User: The target is a PARP-type domain-containing protein from a marine sediment metagenome, possibly just one domain of it. I'm starting from a 64-residue minibinder.

Target: MNVVMRWCSRRAKCRWCPDHIEKGQPMVSVVFWNKGDETKRTWNSYFKYHPQCFVDQGLDYLKRNPYSAPKRGRRSKLSETDRRRRFLLVRKFHALEQRKHKIVASYPDRVLVENRLEKQMIDIMLDVSKLGGVPKSWSTKFG

Starting binder: SSFEELIRRLGRLIFLILSGDFSEKDRRELKEVLQELIERFSSGEDRDKAIKALEFFMSFFIRR

Structure prediction before any mutation:
């Protein structure tokens, strides 16, 4: 799956609202890679949105599908394999945080590097949330 | 608000989503952050940086 912002080159229907995206307007283009089943080969689905409409779709989704934090104490019920996996993920998160903290403000491509590190940290947060919950101390790691 | 501040706010908001503490106030703040990034893309101010940040965050919505 790939999400790209670009200028609309040809008038297109917005996937979210009833209006069109006019030529020259900013546009979000989403490409879904669909794995085939027994009757179809792989194919791409292409969806186009006004940038604000894409944001509104995402916020509407979050409102209808709120995340639930695991209950306290779930970490103590993890298998030894899951405890080891969680430990390694937490170590990796802190290593990424240290690398992000060391980026100087004048570094070329600083935003690109920071975005990459923060994406990896967010991916780890998702995995850790399934392995006993996100550590409460991580509330300050993006601030 | 500096571009670094926008990214820090975005990361904090994602943490709140994943921790289950994402309130209506946080939802409004997330909308404000994303609207600012769209404006920077449209106006050309920090356009390349804004593109990367928006693409990153929008992938988060769809990936989940």
């Amino acid at each position: 799956m790939n999400v790209v912002m670009r200028w609309c080159s040809r008038r297109a229907k917005c996937r979210w609202c009833p209006d069109h995206i006019e030529k020259g307007q900013p546009m979000v283009s989403v490409v879904f890679w669909n794995k085939g089943d027994e009757t179809k080969r792989t194919w791409n689905s292409y969806f186009k949105y006004h940038p604000q409409c894409f944001v509104d779709q995402g916020l509407d989704y979050l409102k209808r599908n709120p995340y639930s934090a695991p209950k306290r104490g779930r970490r103590s019920k993890l298998s030894e394999t899951d405890r080891r996996r969680r430990f390694l993920l937490v170590r990796k998160f802190h290593a990424l945080e240290q690398r992000k903290h060391k980026i100087v403000a004048s570094y070329p491509d600083r935003v690109l590097v920071e975005n990459r590190l923060e994406k990896q940290m967010i991916d780890i947060m998702l995995d850790v949330s399934k392995l006993g919950g996100v550590p409460k101390s991580w509330s300050t790691k993006f601030g | 608000s500096s571009f670094e501040e926008l990214i820090r706010r975005l990361g904090r908001l994602i943490f709140l989503i994943l921790s289950g503490d994402f309130s209506e106030k946080d939802r409004r703040e997330l909308k404000e952050v994303l609207q600012e990034l769209i404006e920077r893309f449209s106006s050309g101010e920090d356009r390349d940086k804004a593109i990367k940040a928006l693409e990153f965050f929008m992938s988060f919505f769809i990936r989940r």

Where does it sit?

Advisor: Its three helices lie against a largely helical site that also takes in strands near the target's N-terminus and several loops. Every structure and binding effect here comes from computation, not experiment.

User: The first trial is I7E+S19T. Binder I7 rests against target E118, and S19 grazes target A69. True or false: these edits weaken binding.

Advisor: True, binding is predicted to weaken. No reliable pose emerges, so new contacts are unknown. Placing a glutamate near target E118 may cause repulsion, but neither edit is tested alone. The start remains the working design.

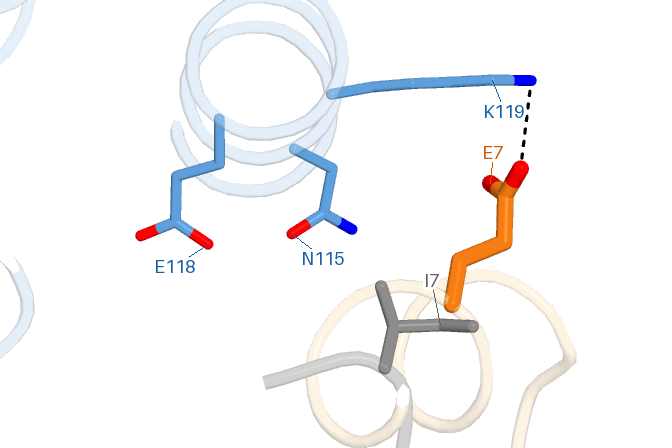
I7E near target N115, E118 and K119, with the old side chain gray, the new one orange and target residues blue. Each close-up shows one of several predicted models, with close polar atoms joined by dashes; the text counts only contacts that most of the models share.

User: What's the likely effect of I7E+I17V? Besides I7's contact with target E118, I17 lies against target L62 and Y67.

Advisor: Likely a loss in binding, so the pair is dropped. Again the binder can't be placed with confidence. I7E is common to both losses, which casts suspicion on it without isolating it.

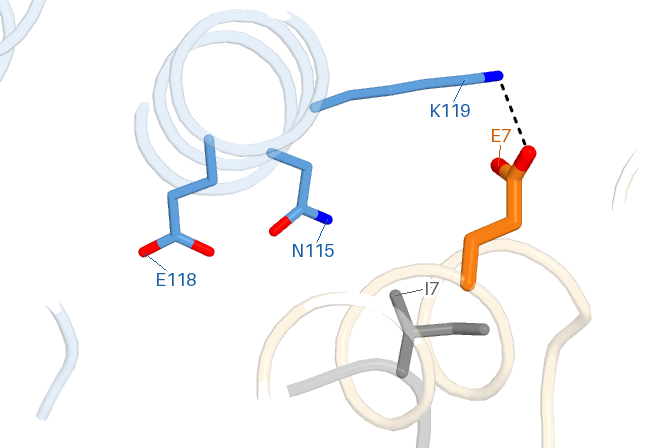
I7E with target N115, E118 and K119.

User: Binder Q35 leans on target Q52. Would you expect Q35R to destabilise the complex?

Advisor: No, stability likely stays about the same, and the edit isn't kept. The arginine only brushes target Q52, suggesting that this contact contributes little.

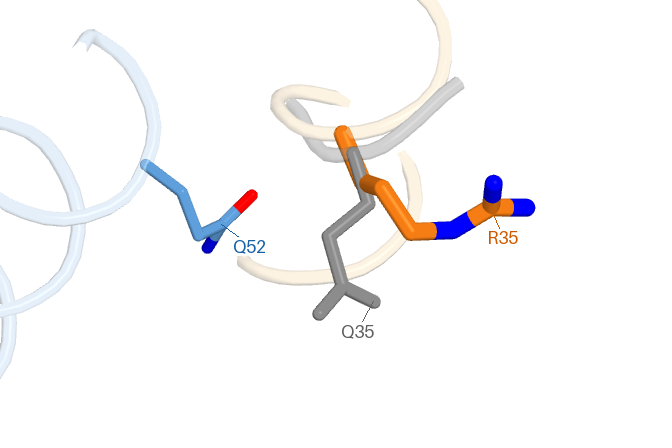
Q35R beside target Q52.

User: Binder R8 lies against target F142. Does the R8T variant retain less affinity than the working design?

Advisor: Yes, it is predicted to retain less, and R8 stays. With no trustworthy pose, the reason is uncertain. Threonine may be too short to reach the target, and it is also less favorable in a helix.

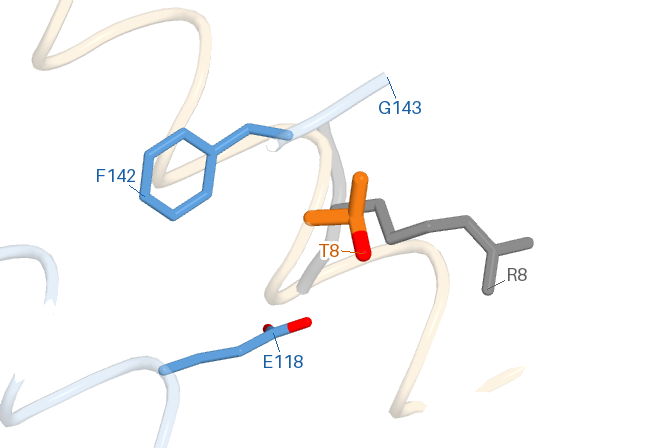
R8T with target E118, F142 and G143.

User: Next is F15A+S19T. F15 contacts target M125, V134, W138 and S139, while S19 skims target A69. True or false: this makes a weaker binder.

Advisor: False, it is predicted to bind more strongly and becomes the working design. A15 touches target M125 and F142, and T19 reaches target V134, K136 and S139. Binder E4 gains a backbone hydrogen bond with target N115 and is no longer close to the like-charged E114. Removing the bulky ring may let the first helix settle better, though the credit belongs to the pair.

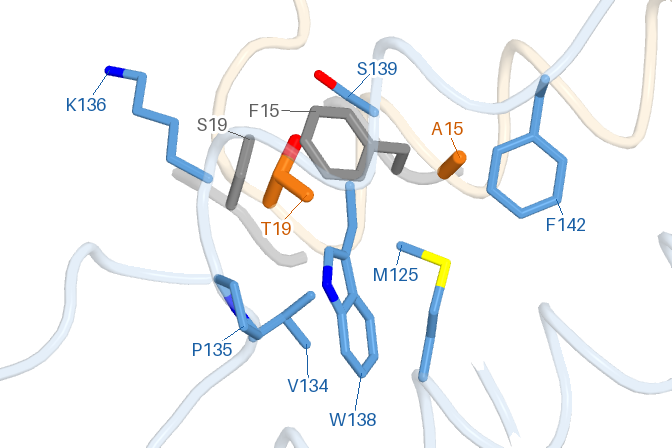
F15A+S19T among target M125, V134, K136, W138, S139 and F142.

User: Binder I62 touches target M1. What's the likely effect of I62Y?

Advisor: Likely a gain in binding, and it is carried forward. The tyrosine keeps target M1 and adds V3, V30, F32 and F54. Its ring probably fills a hydrophobic patch that isoleucine only bordered, outweighing the lost salt bridge between binder K31 and target D56.

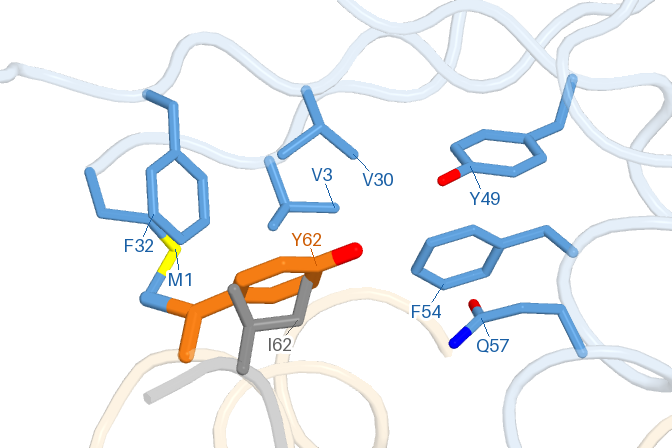
I62Y among target M1, V3, V30, F32 and F54.

User: Would you expect R27H+F56K to destabilise the complex? R27 hydrogen-bonds to the backbone of target L59 and touches K63, while F56 sits against target K119 and I122.

Advisor: Yes, the complex is likely destabilised, so both are discarded. H27 touches target L59 without the hydrogen bond. K56 forms a salt bridge with target D123 and meets L126, but leaves K119 and I122. The new charge pair may not repay the lost aromatic packing, though either edit could be responsible.

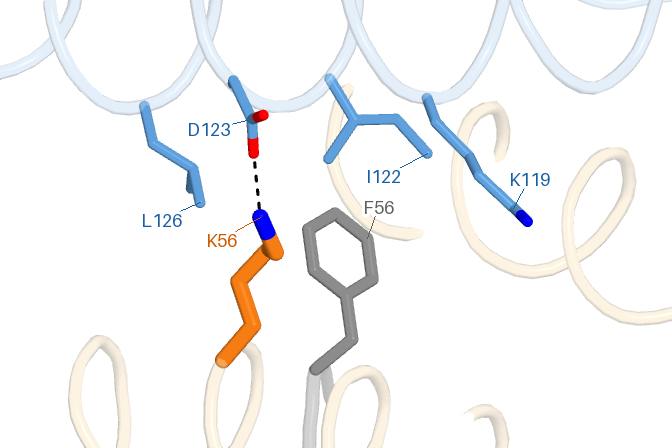
F56K with target K119, I122, D123 and L126.

User: Binder K31 rests on target L59. Does the K31R variant retain less affinity?

Advisor: No, predicted affinity is about the same, and K31 stays. Arginine keeps target L59 and adds a salt bridge with D56. Exposed salt bridges often earn little because water competes for both partners, which may apply here.

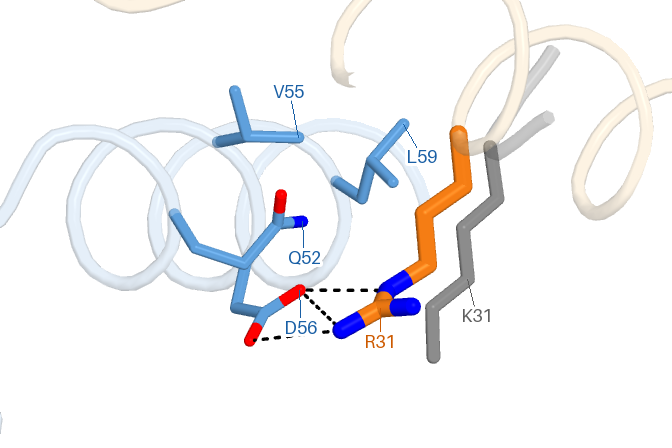
K31R with target Q52, V55, D56 and L59.

User: Now I17V alone, where isoleucine contacts target L62 and Y67. True or false: it weakens binding.

Advisor: False; predicted binding barely shifts, and the edit isn't adopted. Valine keeps target Y67 but loses L62, while binder K31 regains its salt bridge with target D56. This tolerance points further toward I7E as the cause of the earlier loss, although the working design has since changed.

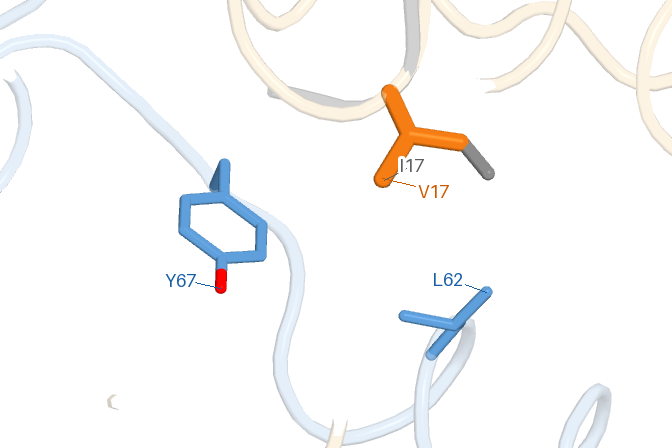
I17V beside target L62 and Y67.

User: Binder F60 lies against target L126. What's the likely effect of F60V?

Advisor: Likely a gain in binding, and it joins the working design. V60 nestles against target Y67 and makes a backbone hydrogen bond with it. The smaller side chain plausibly lets the end of the third helix approach that target loop.

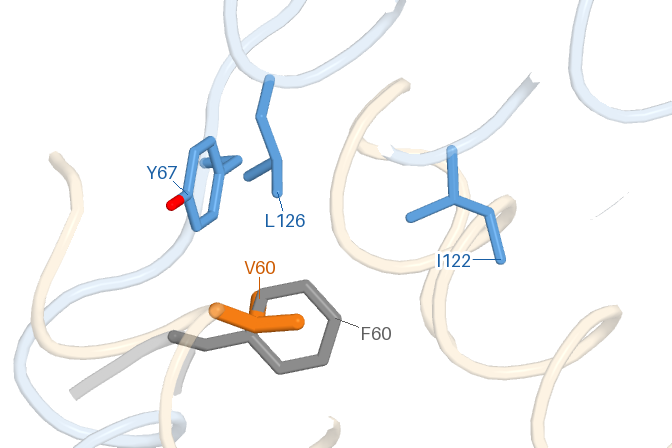
F60V with target Y67, I122 and L126.

User: D21, in a binder loop, hydrogen-bonds to target S139. Would you expect D21K to destabilise the complex?

Advisor: No, stability is likely about unchanged, and D21 stays. Lysine also bonds to target S139 and lies alongside K136. Since reversing the charge does so little, charge seems unimportant here.

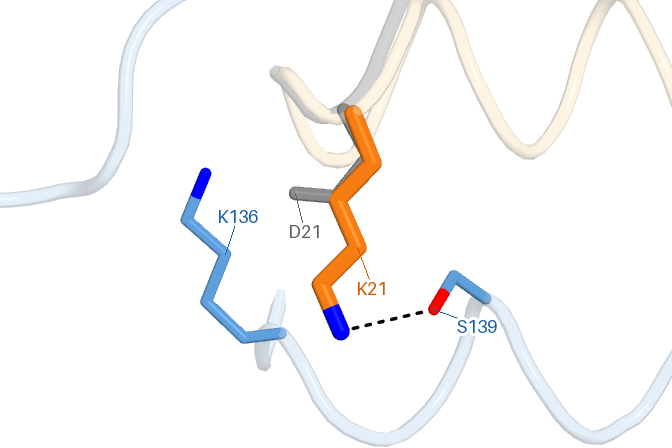
D21K beside target K136 and S139.

User: Does the R12E+R27L variant retain less affinity? At this point R12 only grazes target F142, and R27 only grazes target L59.

Advisor: Yes, it is predicted to retain far less, and is set aside. E12 contacts target F142 and G143, and L27 meets target K63. Binder E4, R8 and T19 lose contact with target L112, V111 and W138 respectively, and R8 comes near the like-charged target R110. Binder E24 gains a salt bridge with target K63. Swapping out both arginines may shift the first helix, but the contacts don't clearly explain so large a drop.

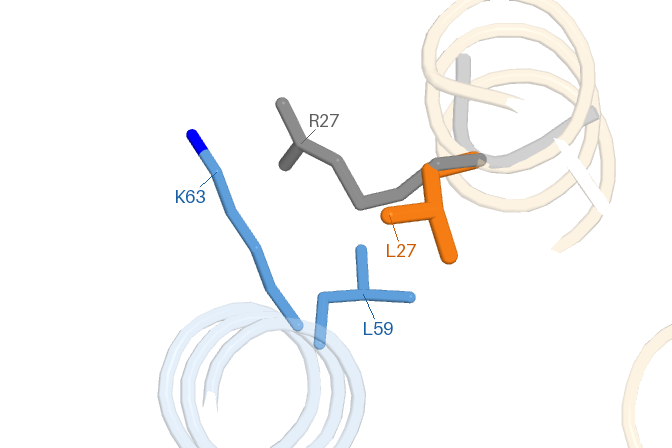
R27L with target L59 and K63.

User: The binder's last residue, R64, brushes target K130. True or false: R64L makes a weaker binder.

Advisor: False; modelled binding hardly moves, and the edit isn't kept. Leucine finds no lasting partner. Binder I17 and L18 lose target Y67 while V60 picks up target L126. The terminal side chain probably matters little.

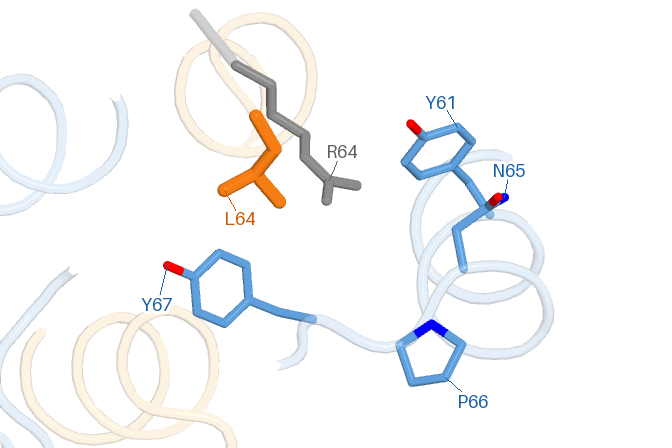
R64L near target Y61, N65, P66 and Y67.

User: Binder G11 makes only glancing contact with target I122 and F142. What's the likely effect of G11L?

Advisor: Likely a gain in binding, so it is carried forward. Leucine fits against target N115, K119 and I122. It probably fills a gap left by glycine, and may also steady the binder's first helix.

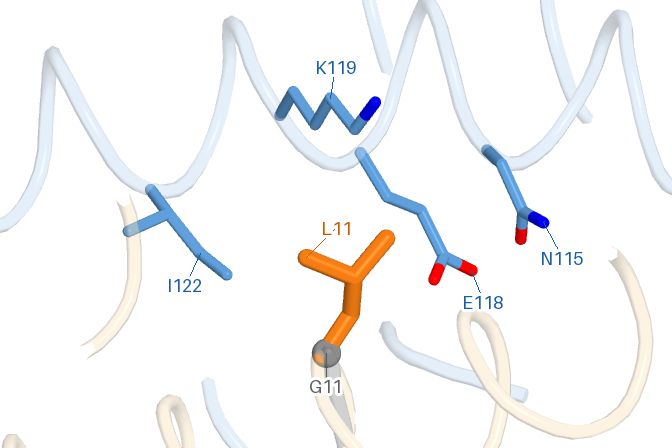
G11L with target N115, E118, K119 and I122.

User: Would you expect D21Q+I51Q to destabilise the complex? D21 now lightly touches target K136 and S139, and I51 rests on target M5.

Advisor: No, stability likely stays much the same, and neither is adopted. Q21 hydrogen-bonds to target S139 and the K136 backbone. Q51 keeps target M5 and bonds to the V3 backbone. These bonds may merely replace ones made with water.

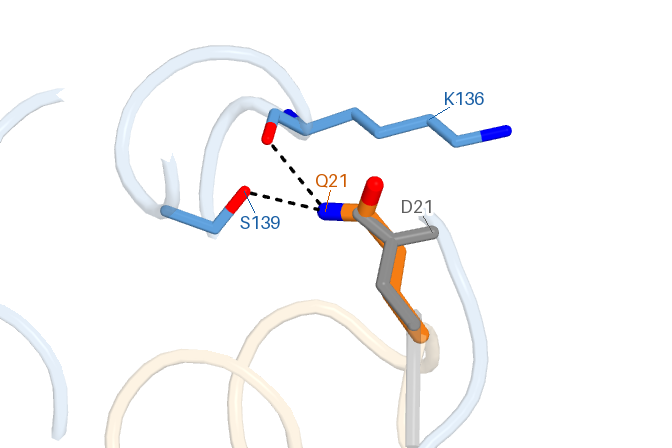
D21Q beside target K136 and S139.

User: In the working design, Q35 hydrogen-bonds to target Q52, and F61 contacts target G58, Y61 and L62. Does the Q35R+F61V variant retain less affinity?

Advisor: No, it is predicted to hold more, and both edits are kept. R35 just skims target Q52, while V61 keeps the ring's partners. Binder L34, M58 and V60 gain target L59, G58 and L126 respectively, though binder R63 loses its salt bridge with target D123. Q35R alone did little in an earlier design, so closer seating around the smaller valine is a plausible but unproven explanation.

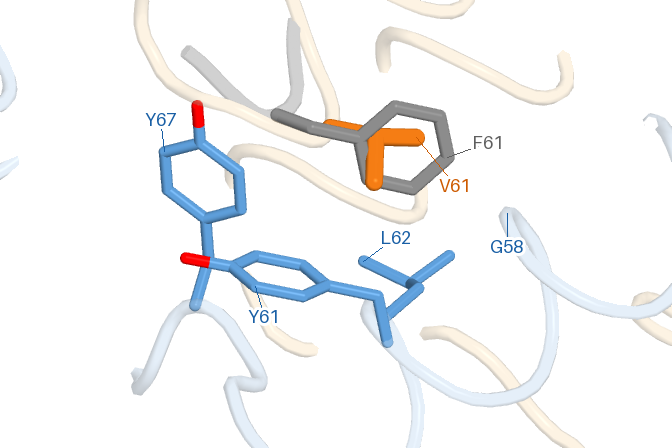
F61V with target G58, Y61, L62 and Y67.

User: Binder E32 has no persistent target contact, and I51 now grazes target V3. True or false: E32S+I51Q weakens binding.

Advisor: False; computed binding is about level, so the working design stands. S32 also stays clear of the target, and Q51 hydrogen-bonds to the backbone of target M5. Again, a polar contact with this strand appears to add little.

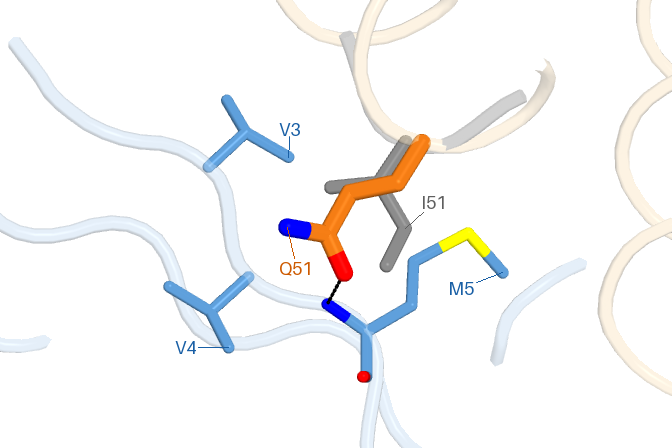
I51Q beside target V3, V4 and M5.

User: What's the likely effect of I14A+I51Q? I14 lies against target I122, and I51 brushes target V3.

Advisor: Likely no real change, and the pair isn't kept. A14 still touches target I122, while Q51 contacts target V3 and V4 and bonds to the M5 backbone. Binder L11 also covers target I122, which may make bulk at position 14 dispensable.

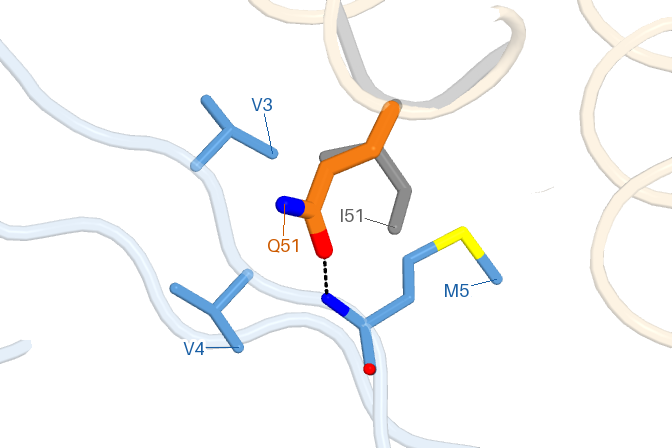
I51Q with target V3, V4 and M5.

User: Which design is best overall, and what does this target want?

Advisor: The best carries G11L+F15A+S19T+Q35R+F60V+F61V+I62Y. It is predicted to bind far better than the start, with a confidently modelled interface.

Final binder: SSFEELIRRLLRLIALILTGDFSEKDRRELKEVLRELIERFSSGEDRDKAIKALEFFMSVVYRR

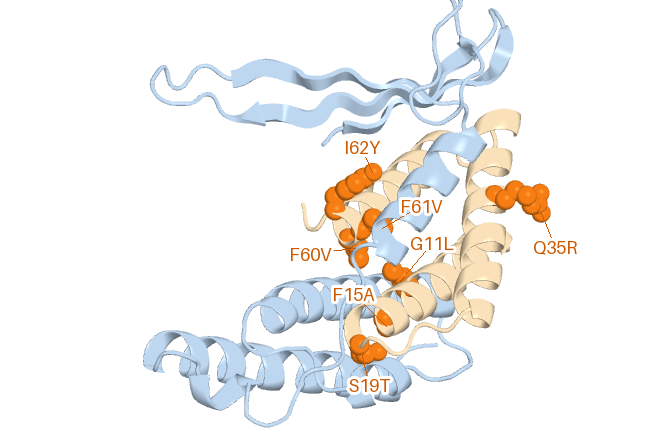
The final complex, with the target pale blue, the binder pale orange and side chains that differ from the start as orange spheres.

The predictions favor hydrophobic side chains sized to the available space. Binder L11, L18 and F56 cover the target helix bearing I122, M125 and L126, while binder L30, L34, I38 and M58 line the helix bearing V55 and L59. The clearest single gains come from leucine at binder position 11, valine at 60 beside target Y67, and tyrosine at 62 by target M1 and F32. Alanine at 15 with threonine at 19, and valine at 61 with arginine at 35, are favored as pairs.

The predictions also favor keeping binder R8, which ends up in a salt bridge with target E114. They caution against glutamate at binder position 7 and against replacing R27 together with R12 or F56, though those edits are never tested singly. Extra hydrogen bonds or salt bridges at binder positions 21, 31 and 51 bring no clear predicted benefit.